Designing a nanobody against the active-site face of thioredoxin

The target is thioredoxin from Harpellales, a small protein whose Trp-Cys-Gly-Pro-Cys motif carries out its well-known disulfide chemistry. The binding site lies around that motif, and it poses a mixed chemical problem. Much of it is nonpolar: a tryptophan, a proline, a leucine, methionines and a valine. At its edges sit a lysine on one side and two acidic residues on another, and one loop offers backbone groups that can hydrogen bond. A binder therefore has to cover greasy surface and also place charge and polarity where they are answered.

Target sequence, thioredoxin: MSKLVAVNSVEEFHKVVNEGELVVVDFYAKWCGPCRLMMPKVEKFSKEFDTVKFIKVDVDENETIASSVGISAMPTFKFYKGGNIIDEVVGVNPGQLKTKIIEYMD

The starting binder was a nanobody, a single antibody domain that contacts its target mainly through three loops, CDR1 to CDR3. Residues are numbered sequentially along each chain.

Starting nanobody sequence: EVQLQESGGGLVQAGGSLRLSCAASGSNISLYMMGWYRQAPGKQREVVAVISSGGDTVYVDSVKGRFTISRDNAKNTVYLQMNSLKPEDTAVYYCNVEKLRRGGRDEWGKGTLVTVSS

Computed backbone of the complex, before any changes:
Amino acid sequence: MSKLVAVNSVEEFHKVVNEGELVVVDFYAKWCGPCRLMMPKVEKFSKEFDTVKFIKVDVDENETIASSVGISAMPTFKFYKGGNIIDEVVGVNPGQLKTKIIEYMD
Amino acid sequence: EVQLQESGGGLVQAGGSLRLSCAASGSNISLYMMGWYRQAPGKQREVVAVISSGGDTVYVDSVKGRFTISRDNAKNTVYLQMNSLKPEDTAVYYCNVEKLRRGGRDEWGKGTLVTVSS
């Protein structure tokens, strides 16, 4: 089962990014072909790296979150630790995404 | 502004191969992510493959191992090599520039028809 969780409110978003160790956030849009292709890979990572929290945020449905984070391209993967953004991967680079997950998980 | 022209479609028997080309003009595509999409009759257009400016590729599962997306930036062209074709691959194939910004869809070409007979 995928552990990639959809987040649909500002309150829930802030709670999640402040509660866990590493949180990987997939910022996507439904119209975004590259986002659709990356989604299965992110779902697989969520099972493989089960100590890491994975969430997804639809930027069109969550404009306040997307604007406050400064999302201008999709997909964008933001790495949160202790409530702070510590890194990102923009676009399609599943190898780099996996490498950074491993780097930051401990 | 980029203009895209797809070519290489046609009628082919199941198990056969086709190579699609997407020639770009108006702008250099070397810095852009490029994609191939397809639309079967009565269905929504769906992404097939993308290639980043750096050459990274991702495919929809149904074509993995059979299709290869590639780019030749010197010729301003993107390709889709389609092997082991199946009747369910029958569709109009479109390429596009993947503008990754919010709210953006690029212009689409007219597409190239691929028909795979059994």

In the starting model, Met33 of CDR1, Val47 of the framework, and Val50 and Val58 of CDR2 covered the target's Gly33, Pro34, Leu37, Val92 and Pro94. From CDR3, Glu98 lay against Pro34, Leu100 against Ala73, and Arg102 against Met74. The backbone of Leu100 also hydrogen bonded to the backbone of Met74. The binder's Lys64 sat near the target's Lys41, an unhelpful pairing of like charges. Everything here was computed, not measured: the complexes are models, and a change in binding means a change in how favorably a structure prediction model rated the variant's interface.

The first design combined two substitutions, V58I in CDR2 and R101L in CDR3. Against the parent sequence, V58I/R101L was predicted to leave the binder essentially unchanged. Val58 had touched the target's Leu37, Lys41, Val92 and Pro94; Ile58 kept the first three and exchanged Pro94 for Met38. Leu101 kept only slight contact with Trp31 and Ser72, losing that with Ala73 and Met74. Exchanging one nonpolar side chain for another at 58 probably altered little, and Arg101 had little contact to lose. The parent sequence stayed as it was.

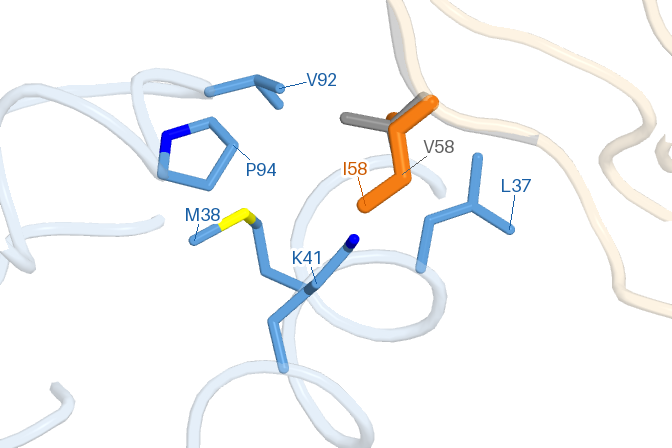
V58I with the target's Leu37, Met38, Lys41, Val92 and Pro94; the old side chain is gray, the new one orange and the target blue. Dashes in these pictures mark polar contacts in a single prediction; the text goes by what most predictions agree on, which may be fewer bonds.

The next design, R102G/G104D, changed two positions in CDR3. It was predicted to leave affinity about where it was. Arg102 had rested on the target's Met74, and Gly102, with no side chain, kept only marginal contact with Met74 and Trp31. Residue 104 had no steady contact either before or after. The likely reading is that Arg102 was contributing little in this pose. Neither substitution was carried forward.

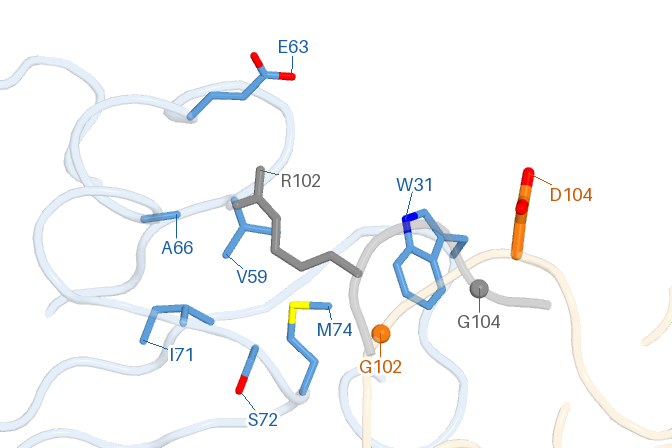
R102G and G104D, with the target's Trp31, Val59, Glu63, Ala66, Ile71, Ser72 and Met74.

D56Y in CDR2 was then paired with E98D in CDR3. Introducing D56Y/E98D into the binder was predicted to lower its affinity for the target severely. Asp56 had lightly touched the target's Val92 and Asn93, and Glu98 had lain against Pro34. The model could not place the new complex with confidence, so there were no new contacts to read. Aspartate keeps the charge of glutamate on a shorter side chain, which may have weakened the reach to Pro34, but the pair cannot be separated here. The parent sequence was kept.

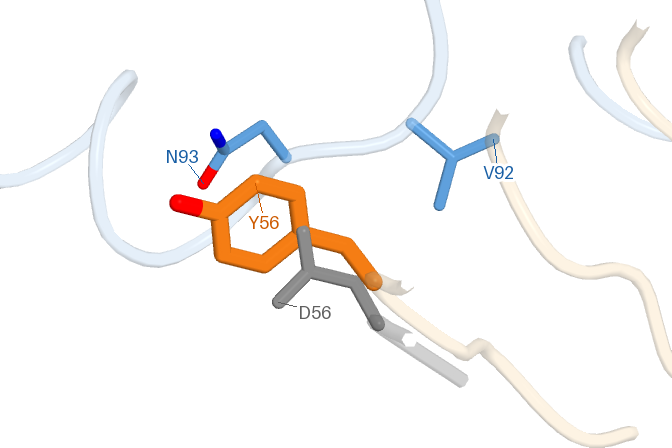
D56Y with the target's Val92 and Asn93.

K99R was a single substitution in CDR3. Against the parent sequence, it was predicted to leave the binder no better and no worse. Lys99 had made only slight contact with the target's Trp31, and Arg99 made no steady contact at all. Both side chains are long and positively charged, so a small effect is unsurprising. Lys99 stayed.

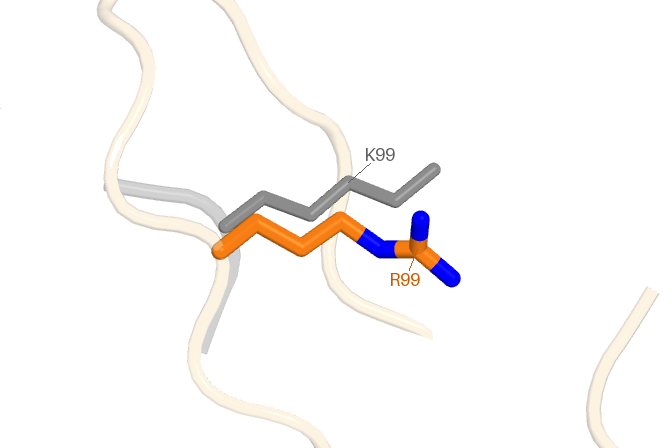
K99R, with no target residue close enough to be drawn.

The following design joined G54V in CDR2 to L100T in CDR3. G54V/L100T was predicted to enhance affinity, and both substitutions were carried into the parent sequence. Residue 54 had no steady contact before or after. Thr100 gave up the packing of Leu100 on the target's Ala73 but kept the backbone hydrogen bond with Met74. Its neighbors gained: Arg101 hydrogen bonded to Ser72 and lay on Ala73, while Arg102 reached Glu63. The smaller, more polar threonine may have let the arginines settle, though this pair alone does not show which substitution mattered.

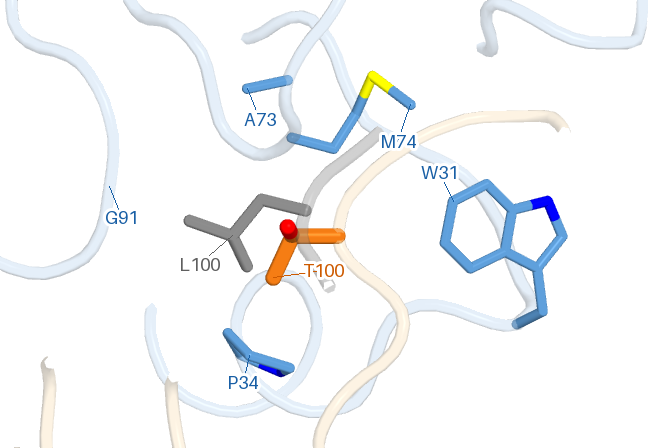
L100T with the target's Trp31, Pro34, Ala73, Met74 and Gly91.

Y59S in CDR2 was next combined with E98D, now in the improved parent. Introducing Y59S/E98D was predicted to lower affinity for the target drastically. Tyr59 had made slight contact with the target's Leu37 and Lys41, and Glu98 had packed against Pro34. Once more the modelled complex was too uncertain to interpret. Serine is much smaller than tyrosine and would be expected to cover less surface, but E98D may equally have been at fault. Neither change was kept.

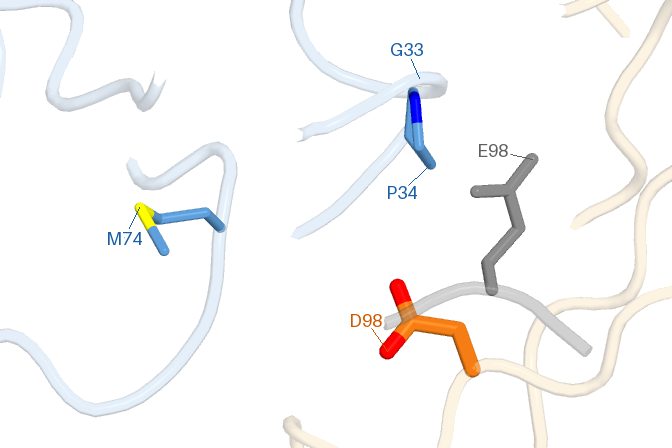
E98D with the target's Gly33, Pro34 and Met74.

E98I tested the same CDR3 position alone. Against the parent sequence, E98I was predicted to leave a better binder, and it was carried forward. Both Glu98 and Ile98 packed on the target's Pro34, while Val50 lost its own contact with that proline. The count of neighbors therefore does not explain the gain. A plausible reason is that a nonpolar side chain suits proline better than a charged one does.

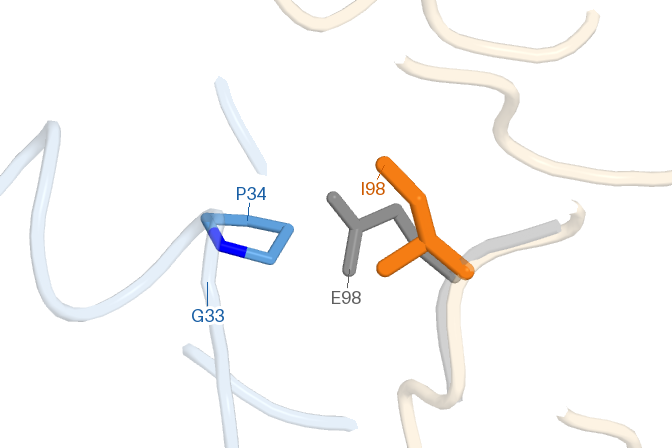
E98I with the target's Gly33 and Pro34.

T100Y placed a large aromatic side chain in the middle of CDR3. It was predicted to diminish affinity greatly. In the parent sequence, the backbone of Thr100 hydrogen bonded to that of the target's Met74; with Tyr100 the model gave no dependable arrangement of the two proteins. The ring may simply have been too bulky for this place. Thr100 was retained.

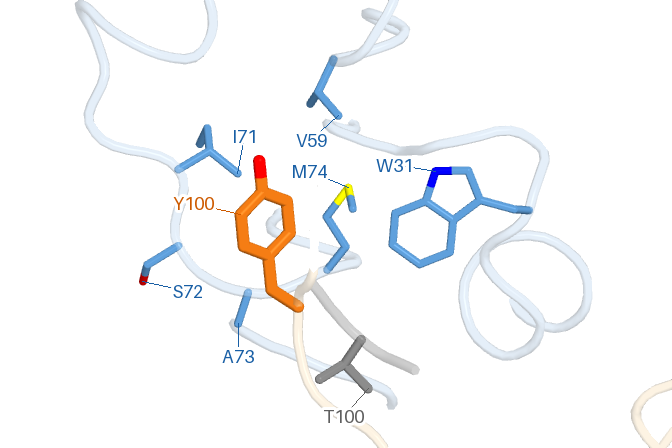
T100Y with the target's Trp31, Val59, Ile71, Ser72, Ala73 and Met74.

T100L returned position 100 to its original leucine, now alongside Val54 and Ile98. Introducing T100L was predicted to lower affinity for the target by a wide margin. Leu100 kept the backbone hydrogen bond with Met74 and even gained packing on Pro34. Arg102 moved to Ser72 and Ile71, with new hydrogen bonds there, but lost its salt bridge with the target's Asp60, and Lys99 left Trp31. Losing that pairing of opposite charges may have cost more than the new contacts returned. The comparison also isolates position 100: in this parent, threonine was clearly preferred to leucine.

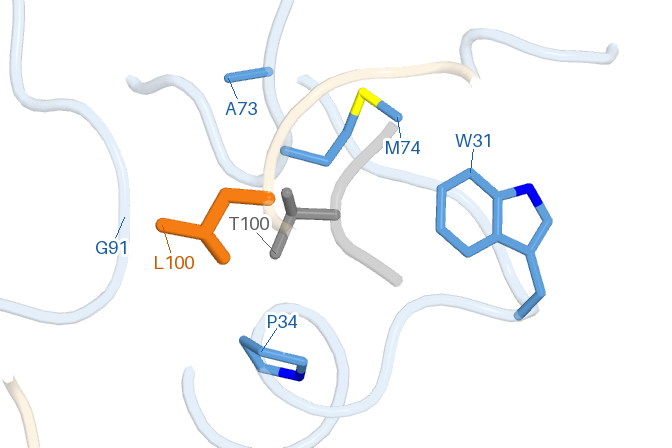
T100L with the target's Trp31, Pro34, Ala73, Met74 and Gly91.

D56H in CDR2 was tried with K99Y in CDR3. Against the parent sequence, D56H/K99Y was predicted to leave a poorer binder. Asp56 had packed on the target's Val92, and His56 packed on Asn93 instead. Lys99 had packed on Trp31, whereas Tyr99 found no steady partner. Elsewhere, the binder's Asp61 lost its salt bridge with Lys41, while the backbone of Arg102 gained a hydrogen bond with that of Ser72. The lost contact with Trp31 and the lost salt bridge both fit the decline, but the two substitutions remain entangled. Neither was adopted.

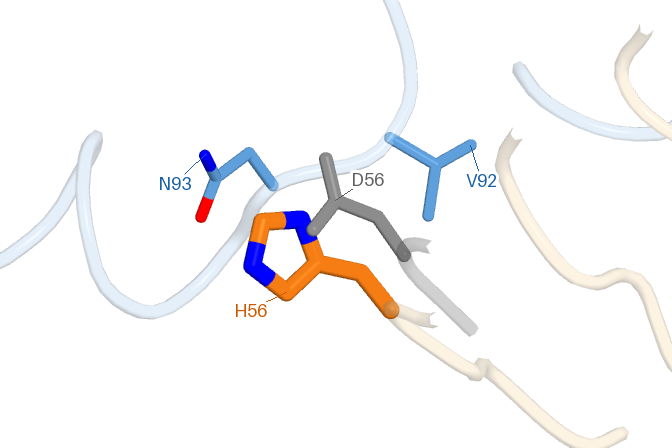
D56H with the target's Val92 and Asn93.

I98F/T100F put two phenylalanines into CDR3. The pair was predicted to diminish affinity very strongly. Ile98 had packed on the target's Pro34, and Thr100 had supplied its backbone hydrogen bond to Met74. No trustworthy pose emerged for the variant. Two large rings so close together may have been hard to fit, but the design does not say which did the harm. The parent sequence was unchanged.

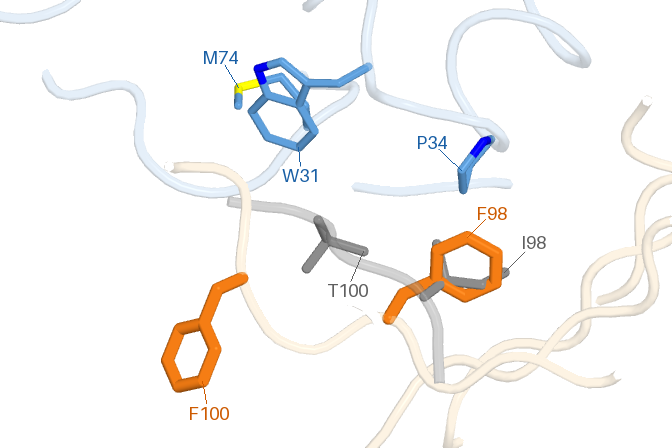
I98F and T100F laid onto the earlier design's pose, with the target's Trp31, Pro34 and Met74.

K99R was then tried again, this time in a parent carrying Val54, Ile98 and Thr100. Introducing K99R was now predicted to raise affinity for the target, and Arg99 was carried forward. Lys99 had packed on the target's Trp31 and Arg99 did the same, while Val50 regained contact with Pro34. Arginine's broad, flat charged group can suit an aromatic surface, a benefit that would appear only when the loop holds it there. That would fit the earlier neutral result, where Arg99 made no steady contact.

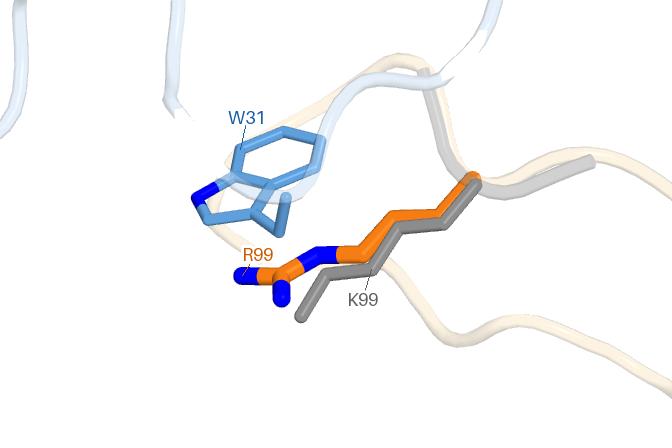
K99R with the target's Trp31.

T100Y was repeated with Arg99 in place. Against the parent sequence, it was again predicted to leave a far poorer binder. Thr100 had kept its backbone hydrogen bond with the target's Met74, and the tyrosine variant could not be positioned reliably. The new neighbor did not rescue the aromatic side chain, which again points to its size. Thr100 stayed.

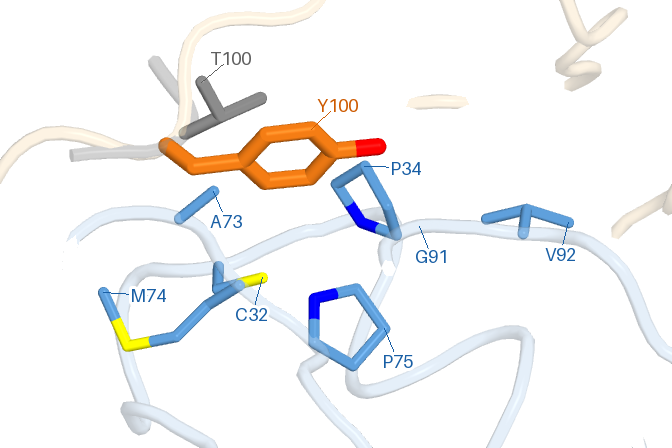
T100Y with the target's Cys32, Pro34, Ala73, Met74, Pro75, Gly91 and Val92.

T100I offered a more modest change at the same position. It too was predicted to diminish affinity, and by a large amount. The old contact was again the backbone hydrogen bond with Met74, and the new pose was too doubtful to compare. Isoleucine is only somewhat larger than threonine but lacks its hydroxyl group, so lost polarity may matter as well as size. The substitution was dropped.

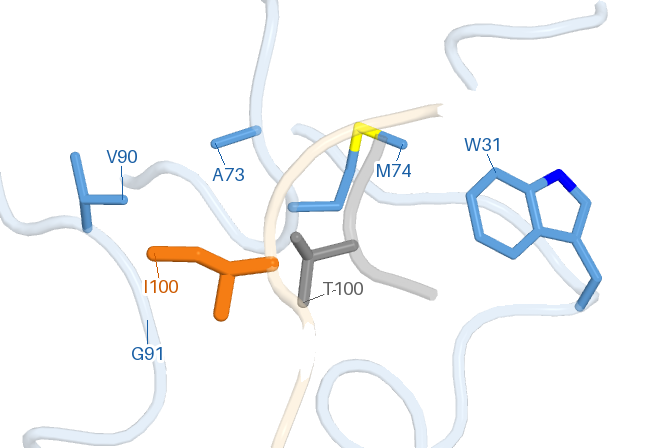
T100I with the target's Trp31, Ala73, Met74, Val90 and Gly91.

R99W/R102M removed two positive charges from CDR3. Introducing the pair was predicted to lower affinity for the target profoundly. Arg99 had packed on Trp31. Arg102 had packed on Val59 and Glu63 and formed salt bridges with the target's Asp60 and Glu63. The variant's pose was not reliable enough to show what replaced them. Methionine cannot form salt bridges, which is a likely part of the loss, though R99W may have contributed. Both arginines were retained.

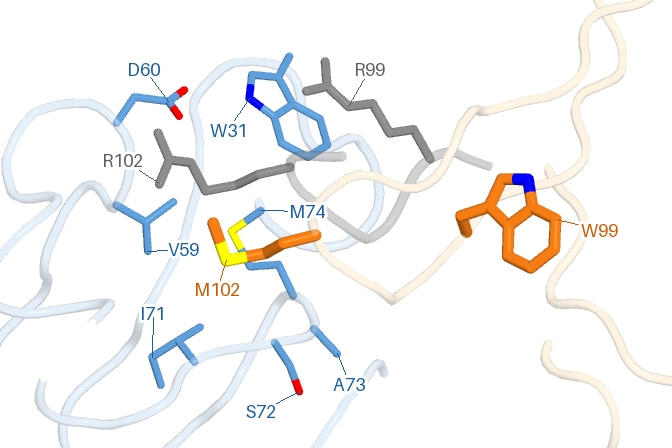
R99W and R102M with the target's Trp31, Val59, Asp60, Ile71, Ser72, Ala73 and Met74.

S30N changed a polar residue in CDR1. Against the parent sequence, S30N was predicted to leave the binder much as it was. Neither Ser30 nor Asn30 had a steady contact with the target, so one polar side chain replaced another away from the interface. Ser30 was kept.

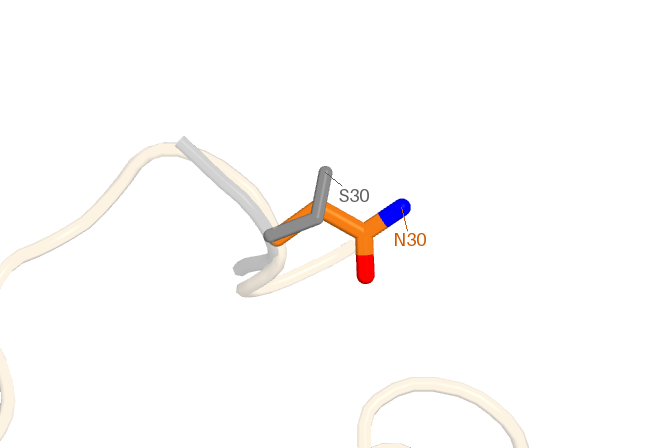
S30N, with no target residue close enough to be drawn.

The best design overall was therefore the parent carrying G54V, E98I, K99R and L100T, predicted to bind far better than the starting nanobody.

Final nanobody sequence: EVQLQESGGGLVQAGGSLRLSCAASGSNISLYMMGWYRQAPGKQREVVAVISSVGDTVYVDSVKGRFTISRDNAKNTVYLQMNSLKPEDTAVYYCNVIRTRRGGRDEWGKGTLVTVSS

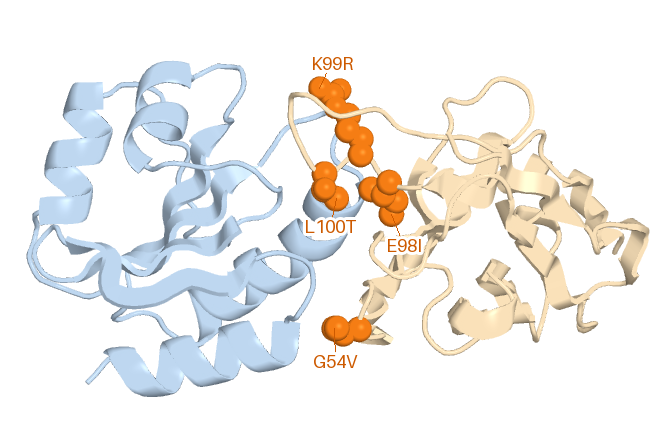
The whole final complex, with the target pale blue, the binder pale orange and the side chains that differ from the start shown as orange spheres.

What does this target want from a binder? The predictions favor a nonpolar patch from Met33, Val47, Val50 and Val58 over the target's Pro34, Leu37 and Val92; isoleucine at 58 looked tolerable, though it was tested only in a pair. At 98 they favor isoleucine against Pro34 over glutamate. Aspartate there appeared only in designs that fared badly, each time with a second change. At 99 they favor arginine against Trp31, but only once the rest of CDR3 had changed.

Position 100 gave the firmest lesson: keep threonine, and avoid leucine, isoleucine and tyrosine, each of which failed alone in the prediction. Since leucine kept the backbone hydrogen bond to Met74, that bond is not enough by itself. Arg101 is best kept near Ser72 and Arg102 near Asp60 and Glu63, where its positive charge is answered. Losing Arg102 seemed harmless before those salt bridges formed, and the later, damaging loss came with another substitution. Asp56, which hydrogen bonded to Asn93 in the final model, is also prudent to keep, since both designs that replaced it were predicted to be worse, although neither tested it alone. The benefit of Val54 remains unproven, and the like charges of Lys64 and Lys41 were never addressed. The broader habit to learn is to retest a substitution when its surroundings change, because its predicted value can change with them.